# Nanobody mutations against an L,D-TPase catalytic domain-containing protein

The target was an L,D-TPase catalytic domain-containing protein from Pseudomonadota.

Target sequence: MGPPPHLTPPTLDLSRPAERLVIDKSERRLTVFQDADARASFPIALGFTPEGDKQREGDGKTPEGLFHINRRNGASAYHLSLGIDYPQPDDVARARAAGVSPGGDIFIHGQPNSIGARITLAHDWTAGCIAVSNAVIEDLWQIVAIGTPVEIRP

Starting nanobody, numbered sequentially rather than by an antibody scheme: QLQLVESGGGLVQPGGSLRLSCEASGFIFSGNFFAWYRQAPGKQRELVAFINIGGYADYADSVKGRFTISRDNAKNTVYLQMNSLRPEDTAIYYCAKFDFESDKRIKVYWGKGTPVTVSS

Co-folded model of the target and the binder:
């Protein structure tokens, strides 16, 4: 069950920063928190083989854990992209022990520029990134800064 | 060399059905994403349907419930079943292959197209 809805604000406050983002992989939801309240929740698509934590480059999995936004790309092939700091030391150590690359370049991003502005691909299609509608990534772009925590739950 | 060859277009009455096929060669089919686009005279090319590696589909609102994209990995073929056709579905239909080389880059390969005319 996601956060309680008793503080159910109808929309994001685009004049104030996001405090943190929570991605619930099993529910396919991204929730934005502002002032400790869950302000809005949005559908997401994940990597094309989404079950379980990402172990290696090319496995099609979206990583799990606590991350932080460390990159912003306004010239993205997916409209706009906000990058997280995967891989972290534990991910690197696990991949090294297995003799593989942990991968990287994991973003929260919009839709492919090549499909038109109004289409949202709703089913898991990325290589491990978290995809949202173009409208949602535009809102996140405005309120999500470098350093914003991103928790990705199973 | 990479090829996408569409077939199955033609003239059909409103309310009728057509099944488009896209035969692919020159790459490993099962690891790829495919779509159907269409372009009506004087209009921009628009996405009709998209299918991921696992066979899950997404559709433009204008075709939901009438069109079905599917894939047969053994035959290297993508299909578009078009039912309840309307005059506004008249267009050249293109098969497309998406290569999501990274989350930063997309490459799209196009077939030559197959014309569909819906007219009484």
């Amino acid at each position: 069950m996601g956060p309680p809805p008793h503080l159910t604000p109808p929309t994001l406050d685009l004049s104030r920063p996001a405090e943190r983002l929570v991605i619930d992989k099993s529910e396919r939801r991204l929730t934005v928190f502002q002032d400790a309240d869950a302000r809005a929740s949005f559908p997401i698509a994940l990597g094309f083989t989404p079950e379980g934590d990402k172990q290696r480059e090319g496995d099609g999995k979206t990583p799990e854990g606590l991350f932080h936004i460390n990159r912003r790309n306004g010239a993205s092939a997916y409209h706009l992209s906000l990058g997280i700091d995967y891989p972290q030391p534990d991910d690197v150590a696990r991949a090294r022990a297995a003799g593989v690359s942990p991968g990287g370049d994991i973003f929260i991003h919009g839709q492919p520029n090549s499909i038109g502005a109004r289409i949202t691909l709703a089913h898991d299609w990325t290589a491990g990134c978290i995809a949202v509608s173009n409208a949602v990534i535009e809102d996140l772009w405005q309120i999500v800064a470098i350093g914003t925590p991103v928790e990705i739950r199973p | 060399q990479l090829q996408l060859v569409e077939s199955g277009g033609g003239l059909v009455q409103p309310g009728g059905s057509l099944r488009l096929s896209c035969e692919a060669s020159g790459f490993i089919f099962s690891g790829n994403f495919f779509a159907w686009y269409r372009q009506a005279p004087g209009k921009q090319r628009e996405l009709v349907a998209f299918i991921n590696i696992g066979g899950y589909a997404d559709y433009a609102d204008s075709v939901k419930g009438r069109f079905t994209i599917s894939r047969d990995n053994a035959k290297n073929t993508v299909y578009l079943q078009m039912n309840s056709l309307r005059p506004e579905d008249t267009a050249i239909y293109y098969c497309a292959k998406f290569d999501f080389e990274s989350d930063k880059r997309i490459k799209v390969y196009w077939g030559k197209g197959t014309p569909v005319t819906v007219s009484s």

All structures and outcomes here were computed rather than measured, and real binding may differ.

## A57E and D58W

The A57E, D58W variant was predicted to leave the nanobody less able to bind the target. The mutations added an acid to CDR2 and replaced the neighbouring acid with a bulky aromatic ring. Neither the variant nor the starting nanobody could be placed reliably on the target, so contacts offered no explanation. The starting sequence remained the working design.

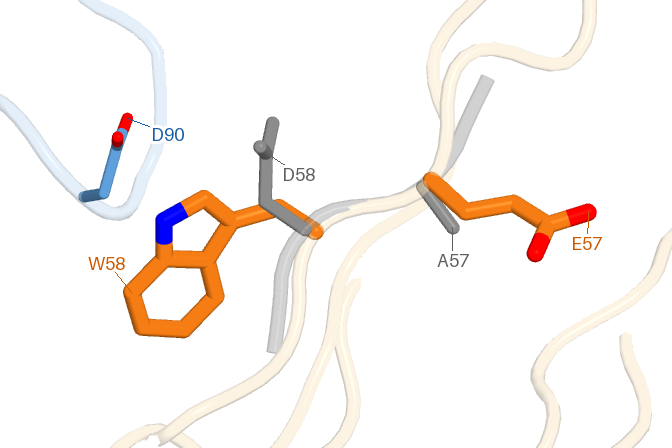
A57E and D58W near target D90, with the old binder laid onto the new pose (old side chains gray, new ones orange, target residues blue). Only one of the repeated predictions is pictured each time, with dashes for its possible hydrogen bonds; only those that persist from model to model count as bonds in the text.

## F98S

With F98S, engagement with the target was expected to be impaired. A large hydrophobic ring in CDR3 gave way to a small hydroxyl group. Losing nonpolar surface may have mattered, but the binding position was uncertain both before and after. The mutation was dropped.

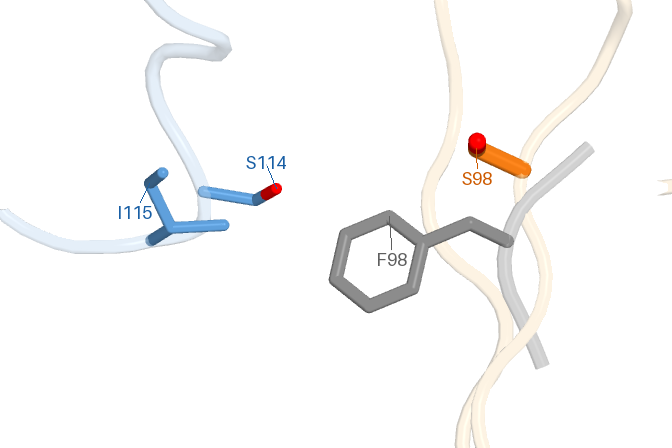
F98S with target S114 and I115.

## F50V

Owing to F50V, the modelled complex weakened. Valine kept this CDR2 position hydrophobic but lacked the reach and flat face of phenylalanine. No dependable interface emerged to show which property counted, and the binder kept F50.

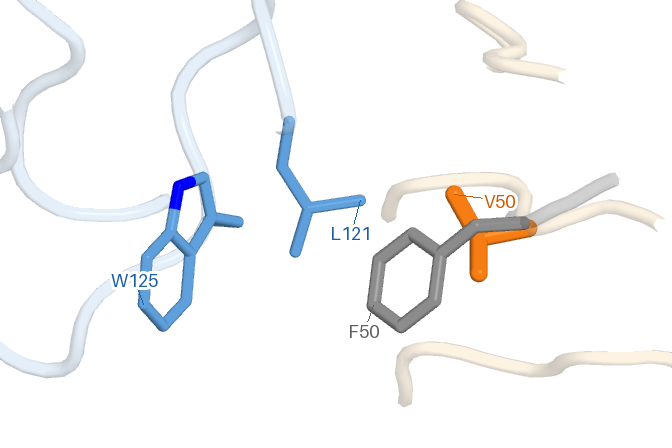
F50V with target L121 and W125.

## I53M, A57Q and D103E

Combining I53M, A57Q and D103E was predicted to make a poorer binder. CDR2 received flexible methionine and glutamine side chains, while an acid in CDR3 grew by one carbon. The docking stayed unresolved, as did the cause, and none of the mutations was kept.

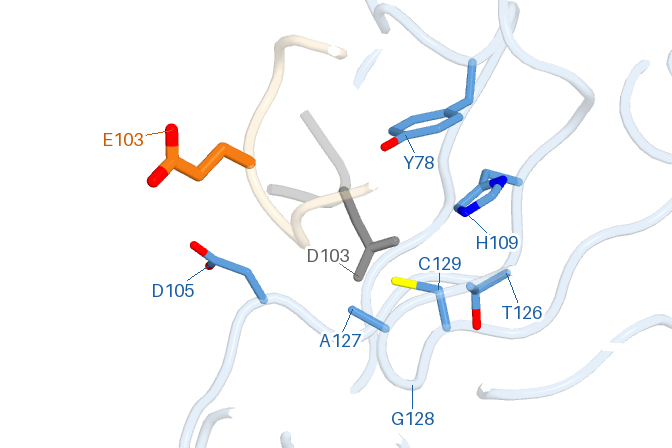
D103E with target Y78, D105, H109 and C129.

## F50S, I53Y and F100Y

When the binder took on F50S, I53Y and F100Y, its computed engagement suffered. CDR2 lost an aromatic ring at position 50 and gained one at 53, and the CDR3 ring at 100 acquired a hydroxyl. The variant had no trustworthy contacts to interpret and was set aside.

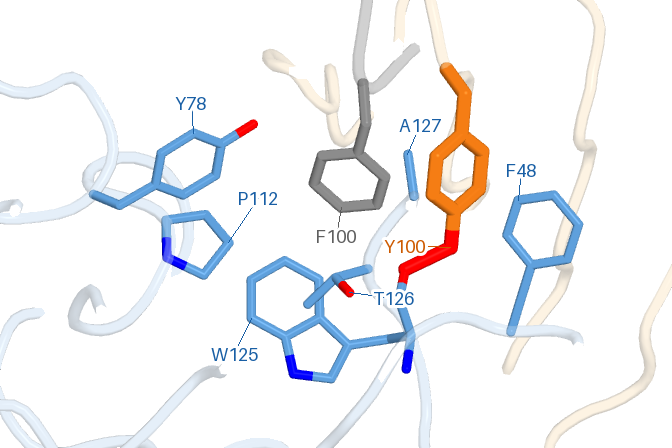
F100Y with target F48, Y78, P112 and W125.

## R105L and I106V

R105L and I106V together weakened the predicted complex. They removed a positive charge from CDR3 and trimmed the hydrophobic residue beside it. The nanobody again found no clear seat on the target, so the result went unexplained and the working design was unchanged.

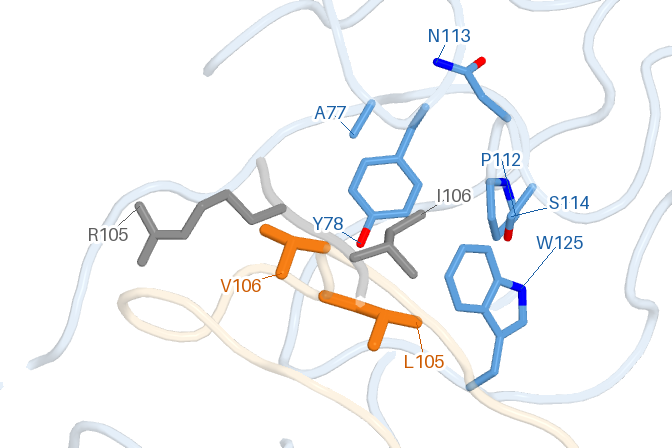
R105L and I106V with target A77, Y78, P112 and S114.

## F50R, Y56W and D103E

The F50R, Y56W, D103E variant was expected to bind less well. It brought a positive charge and a larger ring into CDR2 and lengthened the acid at CDR3 position 103. Its placement was too uncertain to suggest a reason, and it was not carried forward.

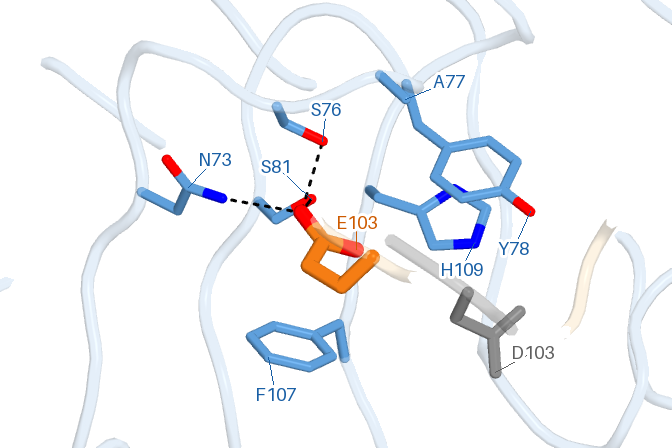
D103E with target N73, S76, S81 and F107.

## Y56N

With Y56N alone, engagement was predicted to be enhanced. The nanobody now settled into a defined position, with N56 in CDR2 resting against H123 in a target loop. A compact polar amide may have fitted beside that histidine more easily than a large ring, although the tyrosine had no reliable contacts for comparison. This variant became the working design.

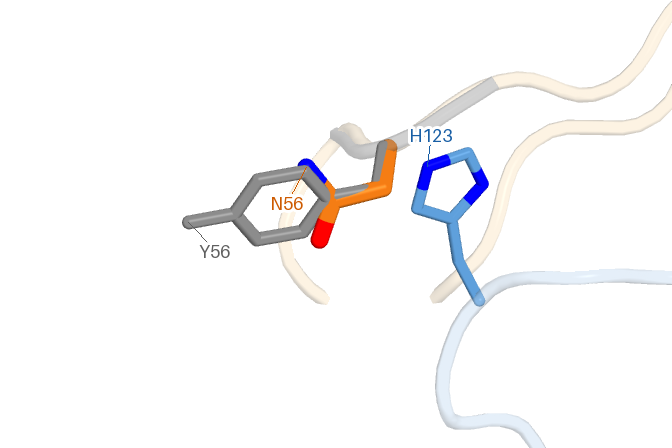
Y56N with target H123.

## K104N and I106V

Owing to K104N and I106V, the modelled complex strengthened greatly. In CDR3, K104 had only grazed target N73 and A77, whereas N104 hydrogen-bonded to N73, on a target strand. Binder I106 had lain against target A77, Y78 and P112, and the smaller valine retained only Y78.

A short amide can both donate and accept hydrogen bonds, which plausibly suited target N73 better than a long, mobile lysine. I106V had appeared earlier with a different partner and background, so neither mutation could be credited alone. Both joined the working design.

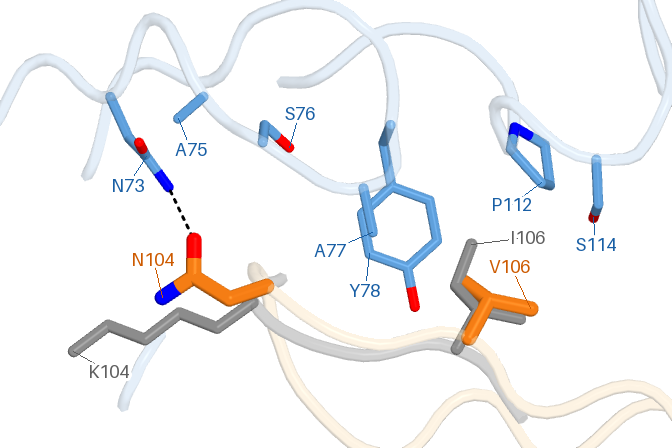
K104N and I106V with target N73, A77, Y78 and P112.

## F50W and S102V

The F50W, S102V variant was predicted to be far less able to bind. In the working design, F50 in CDR2 leaned on target L121, and the backbone of S102 in CDR3 hydrogen-bonded to target Y78. The variant no longer docked convincingly. Tryptophan may have crowded the leucine, or branched valine may have distorted CDR3. Both mutations were discarded.

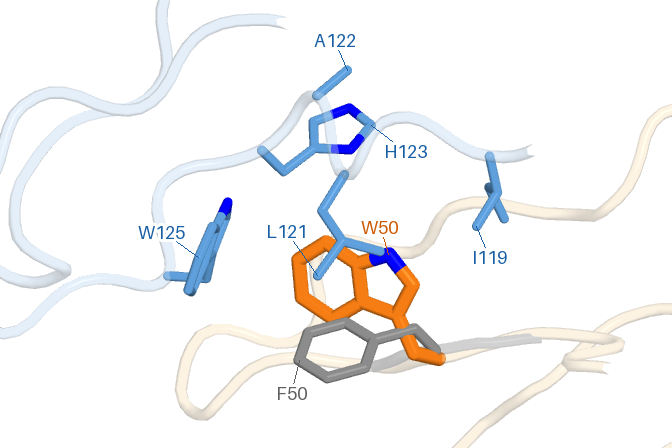
F50W with target I119, L121, H123 and W125, the variant laid onto the earlier design's pose.

## N52P, I53L and D58T

Once the binder took on N52P, I53L and D58T, its expected engagement was severely impaired. Each of these CDR2 positions had been in use. Binder N52 had hydrogen-bonded to the backbone of target D124, and binder I53 had touched target F48. Binder D58 had nestled against target L121 and A122, hydrogen-bonding to the A122 backbone and to target H123.

No reliable binding position survived. Proline lacks asparagine's side-chain amide and threonine lacks aspartate's carboxylate, so a lost polar grip on this target loop was a reasonable inference. The variant was dropped.

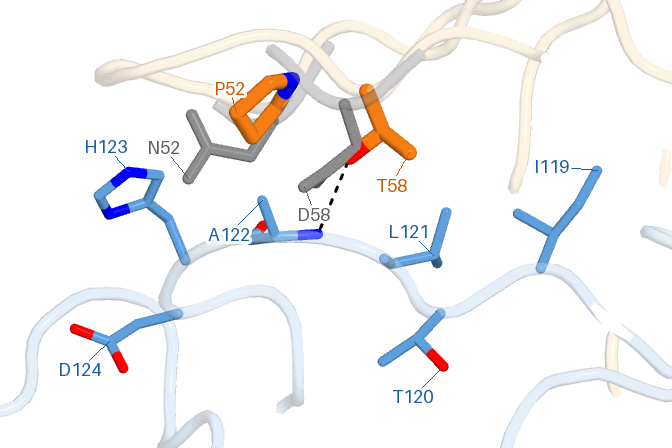
N52P and D58T with target L121, A122, H123 and D124.

## A57T and Y59M

A57T and Y59M, both in CDR2, weakened the computed complex. The binder backbone at position 57 hydrogen-bonded to target H123 with either side chain, and neither tyrosine nor methionine at 59 touched the target consistently. The contacts did not explain the decline, and the working design stood.

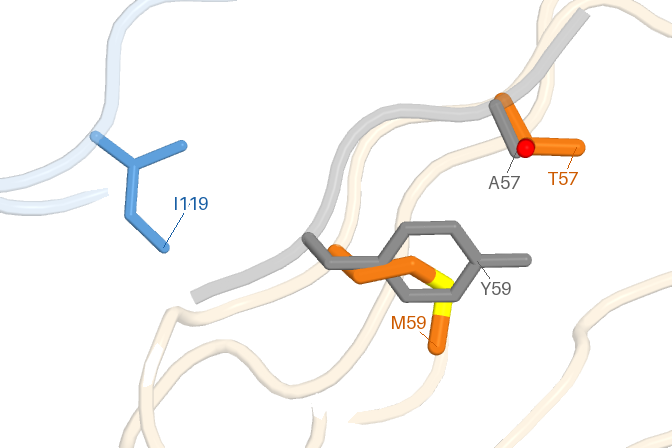
A57T and Y59M with target I119.

## A57G, S102N and V108I

The A57G, S102N, V108I variant was predicted to leave the nanobody better able to bind. In CDR2, G57 only brushed target H123, giving up alanine's backbone hydrogen bond. In CDR3, N102 kept the backbone bond to target Y78, and position 108 remained in marginal contact with target S114. No new contact accounted for the gain, which may have come from altered loop shape or flexibility. All three mutations entered the working design.

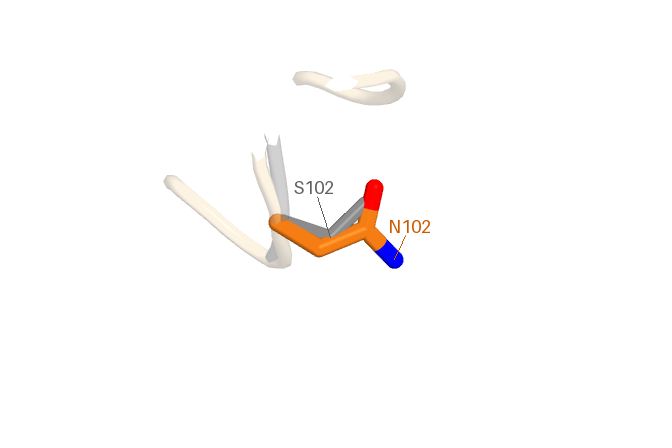
S102N, with no target residue near enough to be drawn.

## N102E and D103N

With N102E and D103N, engagement was expected to fall sharply. Binder D103 had been a hub of CDR3, hydrogen-bonding to target N73, S76 and S81 and lying against target F107. Its backbone had also bonded to target S76 and to the backbone of target A77. Its replacement, N103, merely skimmed target D105, and binder N104 lost its bond to target N73.

Binder position 102 gave up its backbone bond to target Y78. The new glutamate formed a salt bridge with target K54, bonded to the backbone of target G58 and touched target A127 and E57, the latter a like charge. Moving the acid along by one residue apparently drew CDR3 to a less suitable patch, despite the salt bridge. Neither mutation was kept.

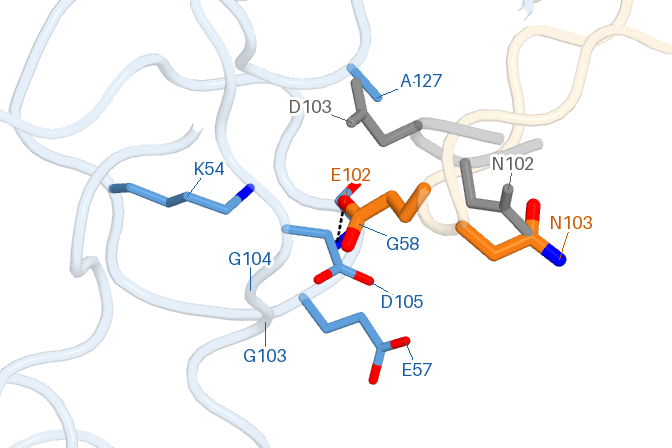
N102E and D103N with target K54, E57, G58, D105 and A127, the old binder laid onto the new pose.

## I53W, D103T and N104M

Owing to I53W, D103T and N104M, the predicted complex weakened greatly. In CDR2, W53 kept isoleucine's contact with target F48 and added a hydrogen bond to that residue's backbone. In CDR3, however, the bonds from positions 103 and 104 to target N73, S76, A77 and S81 disappeared. Binder T103 instead bonded to the backbone of target D105 and touched target F107 and C129, while binder M104 lay against target F107. The loss of the polar network probably outweighed anything the tryptophan added, and the variant was set aside.

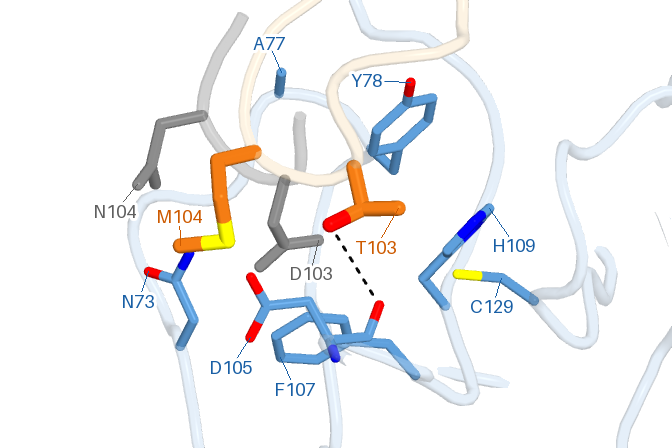
D103T and N104M with target N73, D105, F107 and C129.

## F33M and D103Y

The F33M, D103Y variant was predicted to bind less well. In CDR1, F33 had contacted target F48 and W125, but methionine reached only W125. Binder Y103 sat against target D105 and F107 without aspartate's hydrogen bonds, and binder N104 again lost its bond to target N73. Thinner aromatic packing, a ring too bulky for the polar site, or both could have been responsible. The working design did not change.

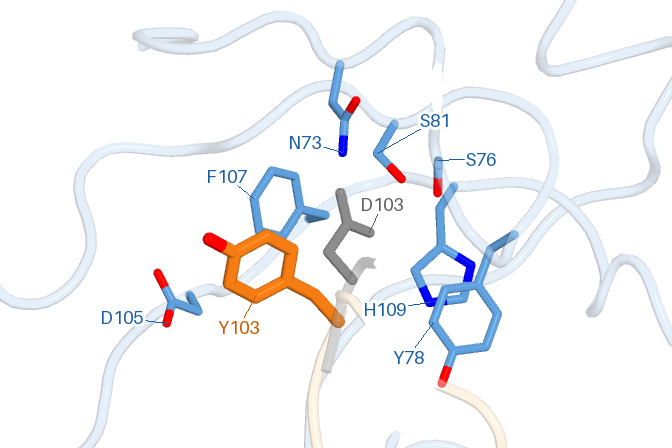
D103Y with target N73, S76, S81, D105 and F107.

## F100V

When the binder took on F100V, its modelled engagement was badly impaired. This CDR3 phenylalanine had spanned target Y78, P112 and W125, whereas valine touched only W125. The effect spread along the loop: binder D103 lost its backbone bond to target S76, and binder N104 its bond to target N73. As the sole mutation, F100V suggested that the large ring both filled a hydrophobic patch and held CDR3 in position for its hydrogen bonds. The binder retained F100.

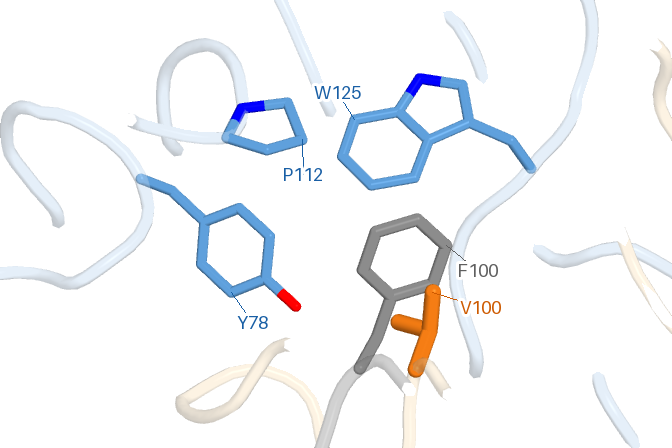
F100V with target Y78, P112 and W125.

## N56G, F98I and D103I

N56G, F98I and D103I together weakened the predicted complex. Binder G56 kept little of asparagine's contact with target H123, while binder I98 met target I115 as phenylalanine had. Binder I103 preserved the backbone bonds to target S76 and A77 and pressed against target Y78, S81, F107 and H109, but its side chain could not hydrogen-bond.

Elsewhere, the binder's framework Y37 shifted its hydrogen bond from the backbone of target S114 to that of I115, which it now also rested against. Binder G57 gained a backbone bond to target H123. These additions seemingly did not repay the lost polar side chains, though no single mutation could be blamed. The variant was not kept.

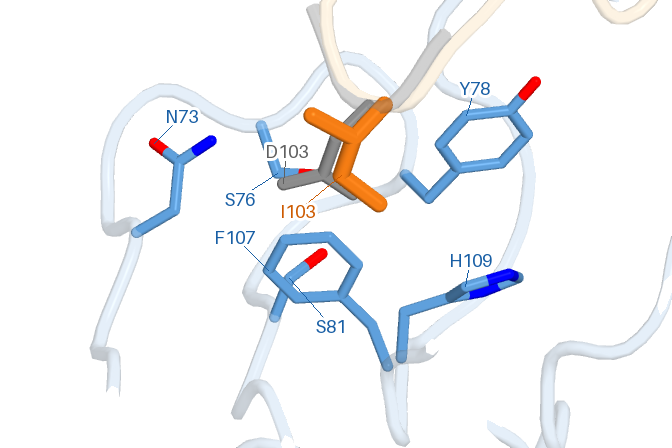
D103I with target N73, S76, Y78, S81, F107 and H109.

## Final design: Y56N, A57G, S102N, K104N, I106V and V108I

The best design overall carried these six mutations. It was predicted to bind far better than the starting nanobody, through a confidently modelled interface.

Final sequence: QLQLVESGGGLVQPGGSLRLSCEASGFIFSGNFFAWYRQAPGKQRELVAFINIGGNGDYADSVKGRFTISRDNAKNTVYLQMNSLRPEDTAIYYCAKFDFENDNRVKIYWGKGTPVTVSS

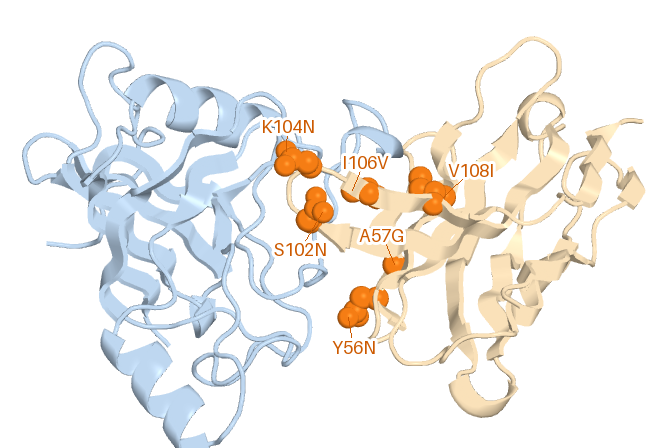
The whole final complex, with the target pale blue, the binder pale orange and the side chains that differ from the start as orange spheres.

## What the predictions favored

In CDR3, the predictions favored an aromatic anchor beside short polar side chains. Binder F100, the best-supported anchor, covered target Y78, P112 and W125. Aspartate at 103 bonded to target N73, S76 and S81, with asparagine at 104 also engaging target N73. Every variant that replaced binder D103 fared worse, although each carried other mutations too.

In CDR2, they favored compact polar residues (N52, N56 and D58) along the target loop from L121 to D124, with only N56 tested alone. Hydrophobic binder residues supplied much of the remaining interface: F33 and I53 at target F48, F50 at target L121, L47 and F98 at target I115, and V106 at target Y78.

The predictions argued against shrinking the binder's phenylalanines at 50, 98 and especially 100. Less directly, they disfavored large rings at 50 or 103 beyond those already present, a return to an aromatic at 56, and moving the acid from 103 to 102. New contacts, even a salt bridge, did not pay in any variant that gave up the hydrogen bonds around target N73.